# Substitutions in an antibody Fv modelled against a DUF2249 protein

The target was a DUF2249 domain-containing protein from Nitrososphaerota.

Target sequence: MRIVTKESSDILSELKRLVGAYGEILEEYGGFAIKIIDERKFPWPDVCQLLLRLNHEVWIERRGDGLYMVSKPVSD

Starting Fv, numbered sequentially along each chain: VH: DVQLQESGPGLVKPSQSLSLTCTVTGYSVTSYSLSNWIRQFPGNELEWMGYINDFGNTRYNPSLKSRISITRDTSKNQFFLQLNPVTTEDTATYYCARFDIPELYFEYWGQGTLVTVSA VL: DIKMTQSPSLMSASPGEKVTMTCSASSSVRFYYWYQQKPRSSPKPWIYLISNLASGVPARFSGSGSGTSYSLTISSMEAEDAATYYCQQWYRNRFTFGAGTKLEIK

The predicted pose of the binder on its target:
């Protein structure tokens, strides 16, 4: 079991570093909504790896203003 | 290098429990991966059953949720499938497989073990 | 949940022919994969994240697609390419496989 509460701000910083100018990050319901600005340069594996290690569900959805990678904590 | 090997009984009676073990070498079940069970029916259809991640959290196929349990023993580098109760429709080849978090695909599969559910 | 449709279920091709098989989903996803399986063997990763070839996969294979429709193409069929090919997608940490396309050599 990994404790992630202390590292929440570190995780957002790491997400910002990975995504750079190729996406825009919003926090939603304990997870993230990442607008994808440049699909070809967006670091799909690195972002997914980080979000999966947080035990988040990860998916892609199209919203009115573009394409998003969305994550939220797995709930069961 | 990396190897997964399934083990367990090849014949199980209906209404009983199916229990399988995946023994892992070449990486730790606690490192950067999802440890999965996937089965293949006699008609060759593949069904993902569920995983246990590198922190011990699980996720299951909703079709199996009431019957499935995936656990692990990190000291033996093993993870386990329990499916209870079984019917003849659970006859399949069962694979354990590693979903590699850095690569994001099922890179390593065991050889598979056939489990027949029959009276 | 996302349903996957893989077509055709069975096809054959002569050596040298171009082969294309398709996989579609009920909604747009990004995480598309292909696996090759030969008789009495476990599936092998073949194409990952739509278009990347797994290690050891011949360059005559390619993957493409967008939105809800994805394909695997063999530019020139060879006898060793006869196998069953499964597409697979990942959505909300759940994995779904297509029913498979069995490719035979003529």
């Amino acid at each position: 079991m990994r404790i992630v509460t202390k590292e929440s701000s570190d995780i957002l910083s790491e997400l910002k570093r990975l995504v750079g100018a190729y996406g825009e990050i919003l926090e939603e319901y304990g997870g993230f909504a990442i607008k994808i600005i440049d699909e070809r340069k967006f670091p799909w594996p690195d972002v997914c790896q980080l979000l999966l290690r947080l035990n988040h569900e990860v998916w892609i959805e199209r919203r009115g203003d573009g394409l998003y990678m969305v994550s939220k904590p797995v709930s069961d | 290098d990396v190897q997964l090997q399934e083990s367990g009984p090849g014949l199980v009676k209906p209404s009983q429990s199916l229990s399988l073990t995946c023994t892992v070498t070449g990486y730790s079940v606690t490192s950067y991966s999802l440890s999965n069970w996937i089965r293949q029916f006699p008609g060759n259809e593949l069904e993902w059953m569920g995983y246990i991640n590198d922190f011990g959290n699980t996720r299951y196929n909703p079709s199996l949720k009431s019957r499935i349990s995936i656990t692990r023993d990190t000291s033996k580098n093993q993870f386990f499938l329990q499916l209870n109760p079984v019917t003849t429709e659970d006859t399949a080849t069962y694979y354990c497989a590693r979903f590699d978090i850095p690569e994001l695909y099922f890179e390593y599969w065991g050889q598979g073990t056939l489990v027949t559910v029959s009276a | 949940d996302i349903k996957m449709t893989q077509s055709p279920s069975l096809m054959s091709a002569s050596p040298g022919e171009k082969v294309t098989m398709t996989c579609s989903a009920s909604s747009s996803v990004r995480f598309y994969y292909w696996y090759q399986q030969k008789p009495r063997s476990s599936p092998k990763p073949w194409i990952y994240l739509i278009s990347n070839l797994a290690s050891g996969v011949p360059a005559r294979f390619s993957g493409s697609g967008s939105g809800t429709s994805y394909s695997l193409t063999i530019s020139s069929m060879e006898a060793e390419d006869a196998a069953t090919y499964y597409c697979q997608q990942w959505y909300r940490n759940r994995f779904t496989f297509g029913a498979g396309t069995k490719l035979e050599i003529k």

All structures and effects on binding were computed from a structure prediction model's assessment of the interface, and none was measured.

## Round 1: heavy-chain Y32L + heavy-chain R59M + light-chain W90F

Heavy-chain Y32L + R59M with light-chain W90F left predicted binding about the same as that of the starting design, which was kept. In CDR-H1, leucine lay against target R53 as tyrosine had. In CDR-H2, methionine gave up the arginine's salt bridge to target E57 and touched target V74 instead. The smaller phenylalanine in CDR-L3 kept target L52 but no longer reached C48 or V58. The salt bridge from heavy-chain D54 to target R53 also disappeared, and the contacts did not explain why these losses cost so little.

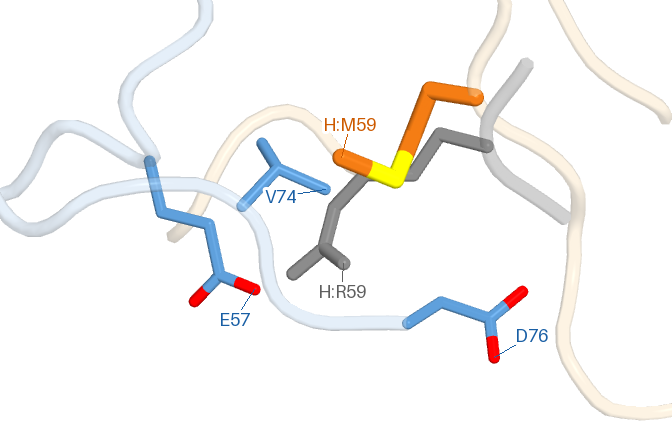
Heavy-chain R59M near target E57, V74 and D76, with the old side chain in gray, the new one in orange and target residues in blue. In every panel, a dashed line is a polar contact in that particular model; the text follows the consensus of the predictions, so the two can differ.

## Round 2: heavy-chain D54R + heavy-chain R59Y + light-chain R92V

Heavy-chain D54R + R59Y with light-chain R92V gave a poorer predicted binder. Heavy-chain D54 had formed a salt bridge with target R53, while heavy-chain R59 and light-chain R92 had both paired with target E57. The variant could not be placed reliably on the target. Removing these charge pairs and putting an arginine near target R53 plausibly hurt, but the substitutions were not separated.

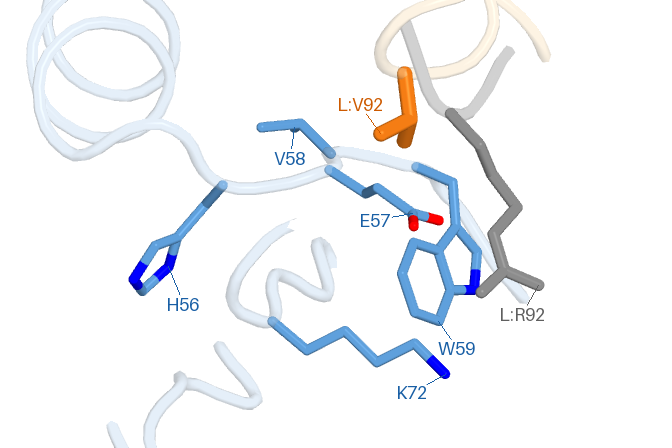
Light-chain R92V, with the variant laid onto the earlier pose, beside target H56, E57, V58, W59 and K72.

## Round 3: light-chain R92H

Light-chain R92H alone came out behind in the prediction. The CDR-L3 arginine had rested against target E57 and W59, forming a salt bridge with E57 and a backbone-to-backbone hydrogen bond with V58, although it also lay near the like charge of target K72. The histidine variant's pose was uncertain. Histidine is shorter and mostly uncharged, so this design may have depended on the arginine's reach or charge.

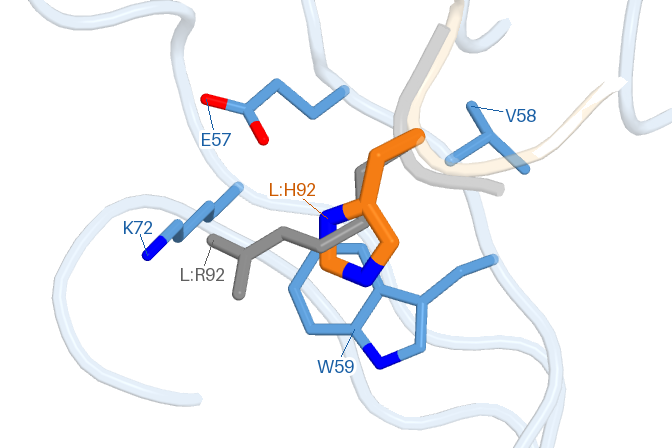
Light-chain R92H beside target E57, V58, W59 and K72.

## Round 4: heavy-chain F55Y + heavy-chain N57L + light-chain Y91F

The predicted effect of heavy-chain F55Y + N57L with light-chain Y91F was negative. In CDR-H2, F55 had touched target R53 and N57 had touched the target loop residue N55. In CDR-L3, Y91 had lain against target W59. The substitutions added one hydroxyl, removed another and exchanged an amide for a hydrocarbon, but no dependable pose emerged to show which mattered.

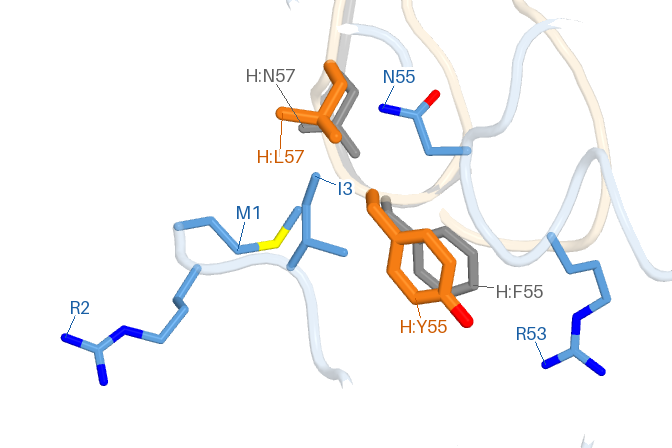
Heavy-chain N57L and F55Y near target M1, R2, I3, R53 and N55.

## Round 5: heavy-chain R59L + light-chain N93P

Heavy-chain R59L with light-chain N93P also fell behind the starting design in the prediction. Light-chain N93 had hydrogen-bonded to the backbone of target H56 and V58 and touched E57, the salt-bridge partner of heavy-chain R59. The variant's placement was unresolved. Proline cannot donate hydrogen bonds and constrains a loop, and round 1 had tolerated losing the arginine, so N93P was the likelier cause, though it was not tested alone.

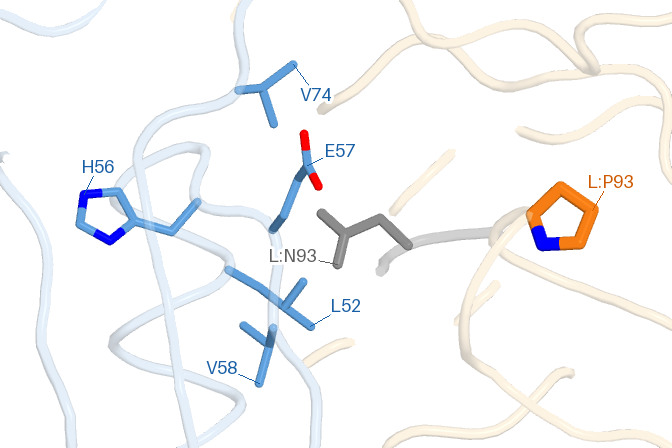
Light-chain N93P, with the variant laid onto the earlier pose, near target L52, H56, E57, V58 and V74.

## Round 6: heavy-chain Y32F + light-chain Y32L

Heavy-chain Y32F with light-chain Y32L made no appreciable difference to the prediction and was not kept. The heavy-chain phenylalanine still met target R53, suggesting that the hydroxyl was dispensable. Light-chain position 32, in CDR-L1, had no consistent target contact before or after. Elsewhere, light-chain R30 gained a salt bridge to target E39, while heavy-chain D54 lost its salt bridge to target R53 and heavy-chain F55 lost touch with the same residue.

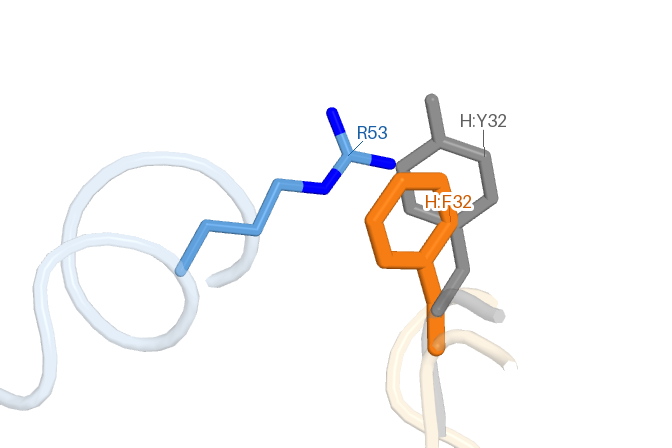
Heavy-chain Y32F beside target R53.

## Round 7: heavy-chain F55L + L104W

With heavy-chain F55L + L104W, the design came out level in the prediction, and the starting design stayed in place. Leucine at position 55 preserved the contact with target R53. In CDR-H3, L104 had covered P45 and C48 on the target helix, whereas tryptophan covered C48 and M69. The larger side chain appeared to trade one nonpolar contact for another.

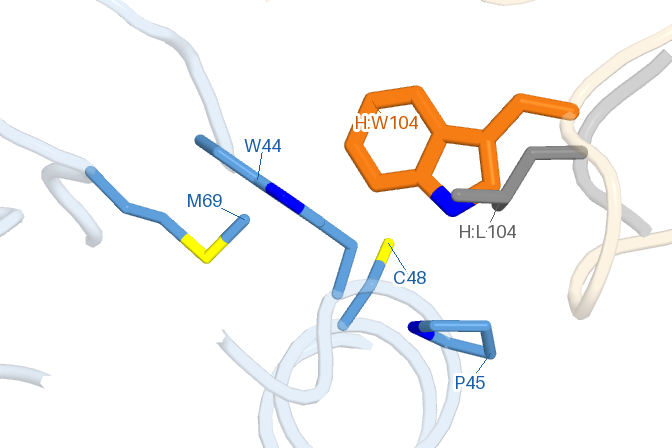
Heavy-chain L104W, with the old binder laid onto the new pose, near target W44, P45, C48 and M69.

## Round 8: light-chain L49P

Light-chain L49P produced a poorer predicted binder. This CDR-L2 leucine had made no persistent contact with the target, yet the proline variant could not be positioned with confidence. The effect was probably indirect, perhaps through proline's restriction of the loop backbone.

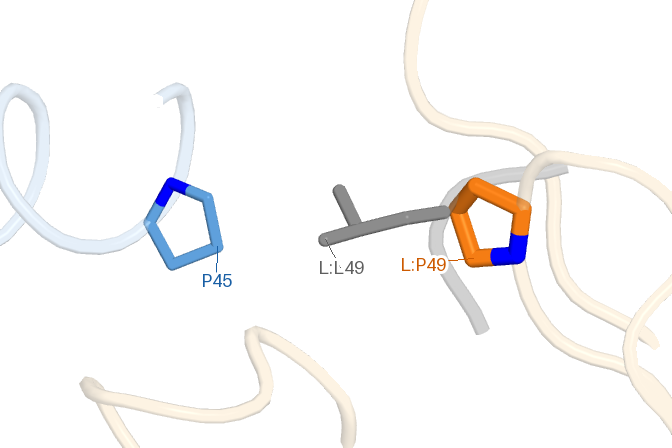
Light-chain L49P near target P45.

## Round 9: light-chain L49W

Light-chain L49W came out ahead in the prediction and became the best design so far. Like the leucine, the tryptophan made no stable contact with the target, so the contacts did not account for the gain. A large aromatic side chain may have supported the neighboring loops in a way that proline could not.

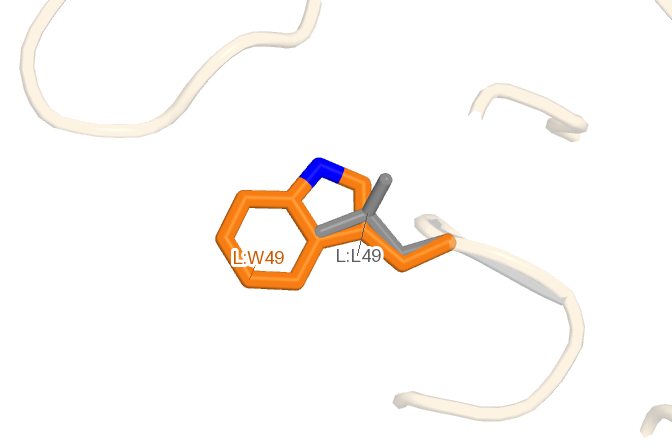
Light-chain L49W, with the old binder laid onto the new pose and no target residue close enough to be drawn.

## Round 10: heavy-chain F55D + light-chain I50T + light-chain R92H

The predicted effect of heavy-chain F55D with light-chain I50T + R92H was strongly negative relative to the L49W design. Heavy-chain F55 had lain against target R53, and light-chain I50, in CDR-L2, had lacked any lasting target contact. Light-chain R92 had touched target E57 and W59 and bonded to the V58 backbone. No trustworthy pose was obtained. R92H had been unfavorable alone in round 3, but its share of this loss could not be determined.

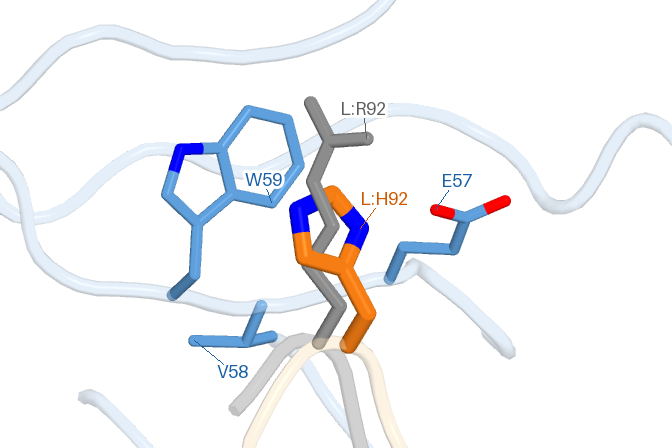
Light-chain R92H beside target E57, V58 and W59.

## Round 11: light-chain R30F

Light-chain R30F had an essentially neutral predicted effect and was not carried forward. The CDR-L1 arginine had leaned on target W44, whereas phenylalanine leaned on target I60. The ring suited this nonpolar surface, but here it seemed only to swap one partner for another.

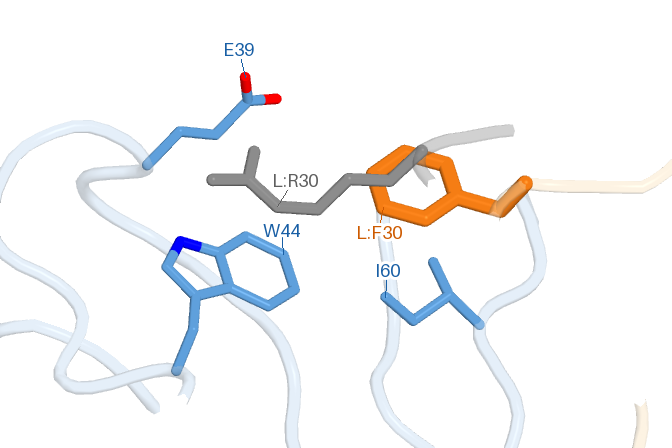
Light-chain R30F near target E39, W44 and I60.

## Round 12: heavy-chain F55D + light-chain R30F + light-chain Y91N

Heavy-chain F55D with light-chain R30F + Y91N gave a better predicted binder, which replaced the L49W design as the best design so far. Light-chain F30 now spanned both target W44 and I60. Light-chain N91 only grazed target V58, W59 and I60, where tyrosine had rested on W59, and heavy-chain D55 likewise only brushed target R53.

Elsewhere on the light chain, W49 reached target W44 and R94 formed a salt bridge with target D76, while W90 lost target C48 and L52. The binder appeared to have shifted, perhaps because the smaller residue at light-chain position 91 let F30 settle, but this round could not assign the gain to one substitution.

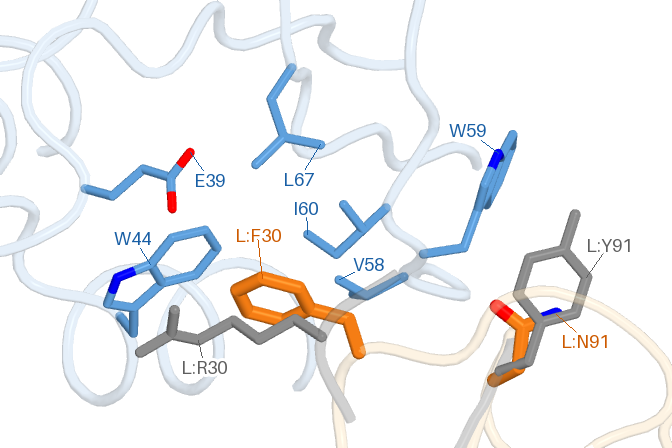
Light-chain R30F and Y91N near target E39, W44, V58, W59, I60 and L67.

## Round 13: light-chain R92H

On the round 12 design, the predicted effect of light-chain R92H was again negative. Histidine kept the contact with target W59 and the backbone bond to V58, and it removed the like-charge approach to target K72. However, the salt bridge to target E57 became a hydrogen bond and the packing against E57 was lost, which may explain the decline.

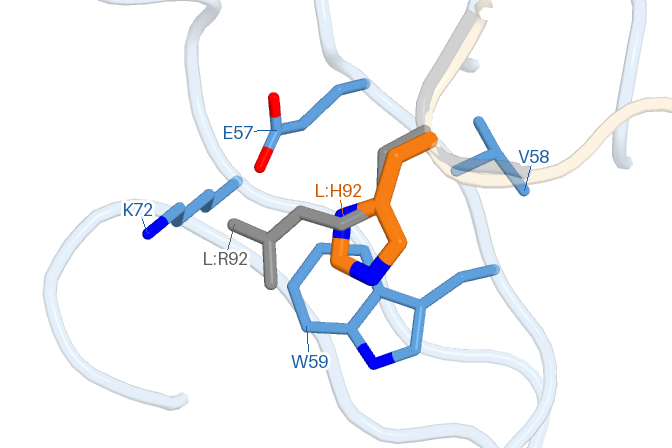
Light-chain R92H with target E57, V58, W59 and K72.

## Round 14: light-chain F30R

Reversing the earlier change with light-chain F30R put the design far behind in the prediction. Arginine retained target W44 but not I60. Light-chain R94 lost its salt bridge to target D76, and light-chain W90 returned to target C48 and L52. This single reversion showed that F30 mattered greatly in the round 12 design, although it had added nothing in round 11. Its value probably depended on engaging target W44 and I60 together.

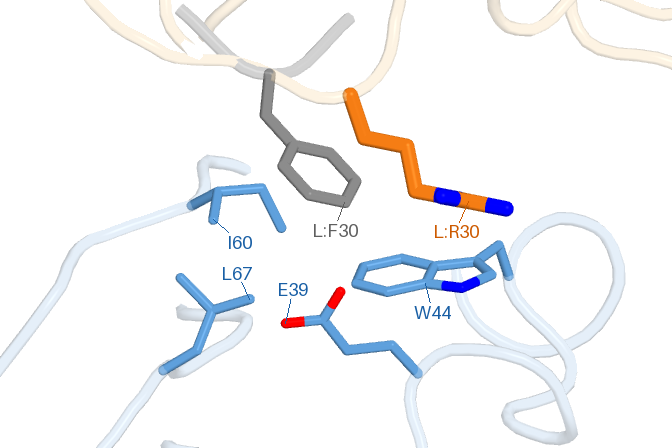
Light-chain F30R near target E39, W44, I60 and L67.

## Round 15: heavy-chain S35W + light-chain R92H

Heavy-chain S35W with light-chain R92H moved ahead of the round 12 design in the prediction and became the best design so far. Heavy-chain position 35, in CDR-H1, had no sustained target contact as serine or tryptophan. Light-chain H92 again replaced the salt bridge to target E57 with a hydrogen bond, but this time it also packed against E57, while keeping W59 and the V58 backbone bond.

Because R92H alone had been unfavorable on the same design, the comparison pointed to S35W as the source of the gain. The tryptophan may have filled space within the Fv and steadied its loops.

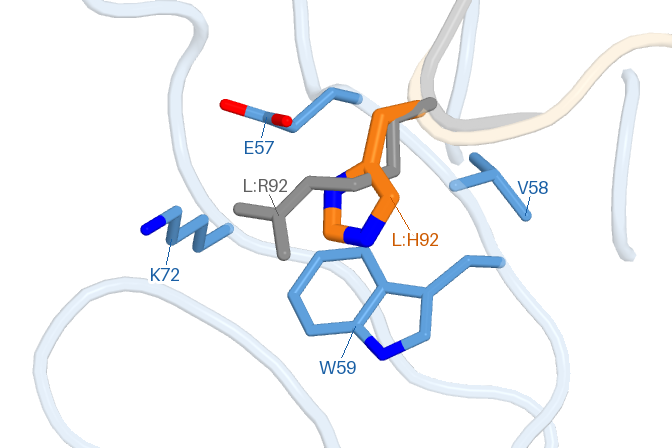
Light-chain R92H shown with target E57, V58, W59 and K72.

## Round 16: heavy-chain G56E

Heavy-chain G56E left the prediction about where it was and was not adopted. Neither glycine nor glutamate at this CDR-H2 position engaged the target consistently, so the added charge had no evident partner there. Heavy-chain Y32 lost a contact with target Q49 at no apparent cost.

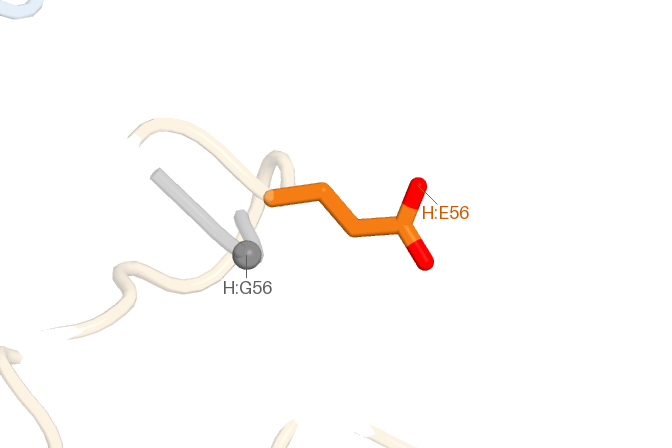
Heavy-chain G56E, with no target residue close enough to be drawn.

## Round 17: heavy-chain V29S + S33N + Y105R

The predicted effect of heavy-chain V29S + S33N + Y105R was positive, and this became the best design so far. Positions 29 and 33 in CDR-H1 and 105 in CDR-H3 had no regular target contact before or after. Elsewhere, heavy-chain D55 closed on target R53 and formed a salt bridge, and heavy-chain I101 gained target P45. Heavy-chain R59 lost target V74 and a salt bridge to D76. The substitutions may have reseated the heavy-chain loops on the target helix, but their separate contributions were unknown.

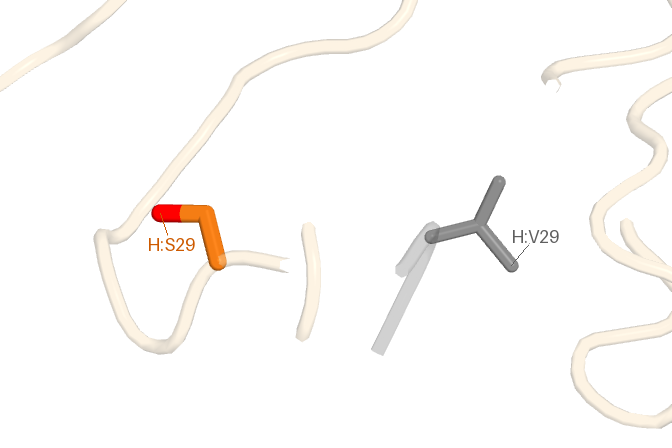
Heavy-chain V29S, with the old binder laid onto the new pose and no target residue close enough to be drawn.

## Round 18: light-chain Y32F

Light-chain Y32F neither gained nor lost ground in the prediction, so the round 17 design was retained. Neither ring made steady contact with the target, consistent with the hydroxyl playing little part at the interface.

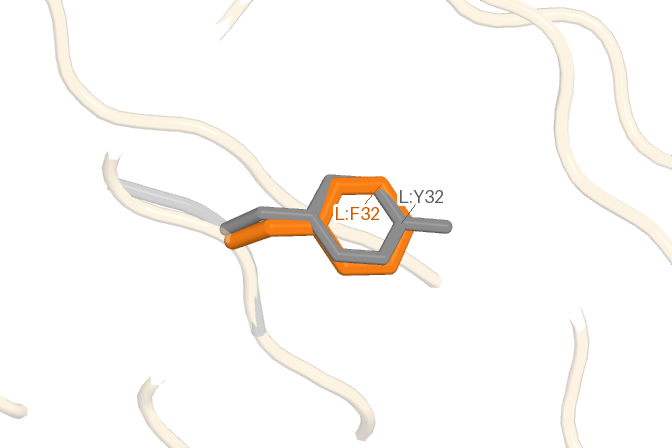
Light-chain Y32F, with no target residue close enough to be drawn.

## The final design

The round 17 design was the best overall and a far better predicted binder than the starting design, with a confidently modelled interface. It carried heavy-chain V29S + S33N + S35W + F55D + Y105R and light-chain R30F + L49W + Y91N + R92H.

Final sequence: VH: DVQLQESGPGLVKPSQSLSLTCTVTGYSSTSYNLWNWIRQFPGNELEWMGYINDDGNTRYNPSLKSRISITRDTSKNQFFLQLNPVTTEDTATYYCARFDIPELRFEYWGQGTLVTVSA VL: DIKMTQSPSLMSASPGEKVTMTCSASSSVFFYYWYQQKPRSSPKPWIYWISNLASGVPARFSGSGSGTSYSLTISSMEAEDAATYYCQQWNHNRFTFGAGTKLEIK

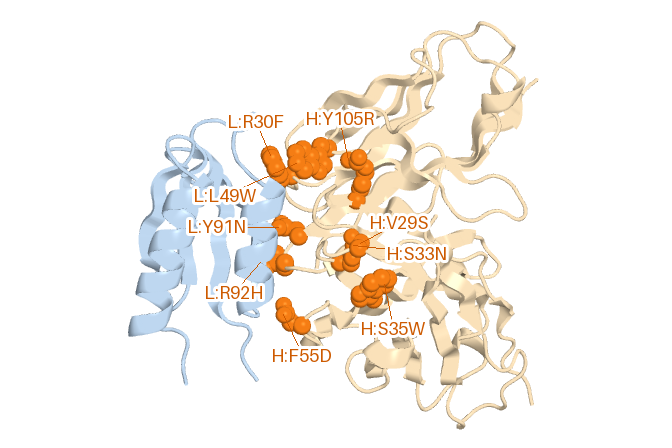
The whole final complex, with the target in pale blue, the binder in pale orange and the side chains that differ from the start as orange spheres.

## What the predictions favored against this target

The predictions favored aromatic side chains over target W44, I60 and L67, supplied by light-chain F30, F31 and W49. Along the target helix from P45 to L52, they favored bulky, largely nonpolar residues: heavy-chain Y32, I101 and L104 and light-chain W90.

The target strand from H56 to I60 suited hydrogen-bonding partners. Light-chain N93 bonded to the H56 and V58 backbone, H92 to E57 and the V58 backbone, and N91 to the I60 backbone. Opposite charges completed the interface, with heavy-chain D55 at target R53 and heavy-chain R59 at target E57, although salt bridges were sometimes lost without penalty.

Context and residues outside the direct contacts also mattered: light-chain histidine 92 was preferable to the arginine design only when accompanied by heavy-chain W35. The predictions argued against proline at light-chain position 49 and probably 93, against removing the charge pairs at target R53 and E57 together, and strongly against returning light-chain F30 to arginine once it spanned target W44 and I60.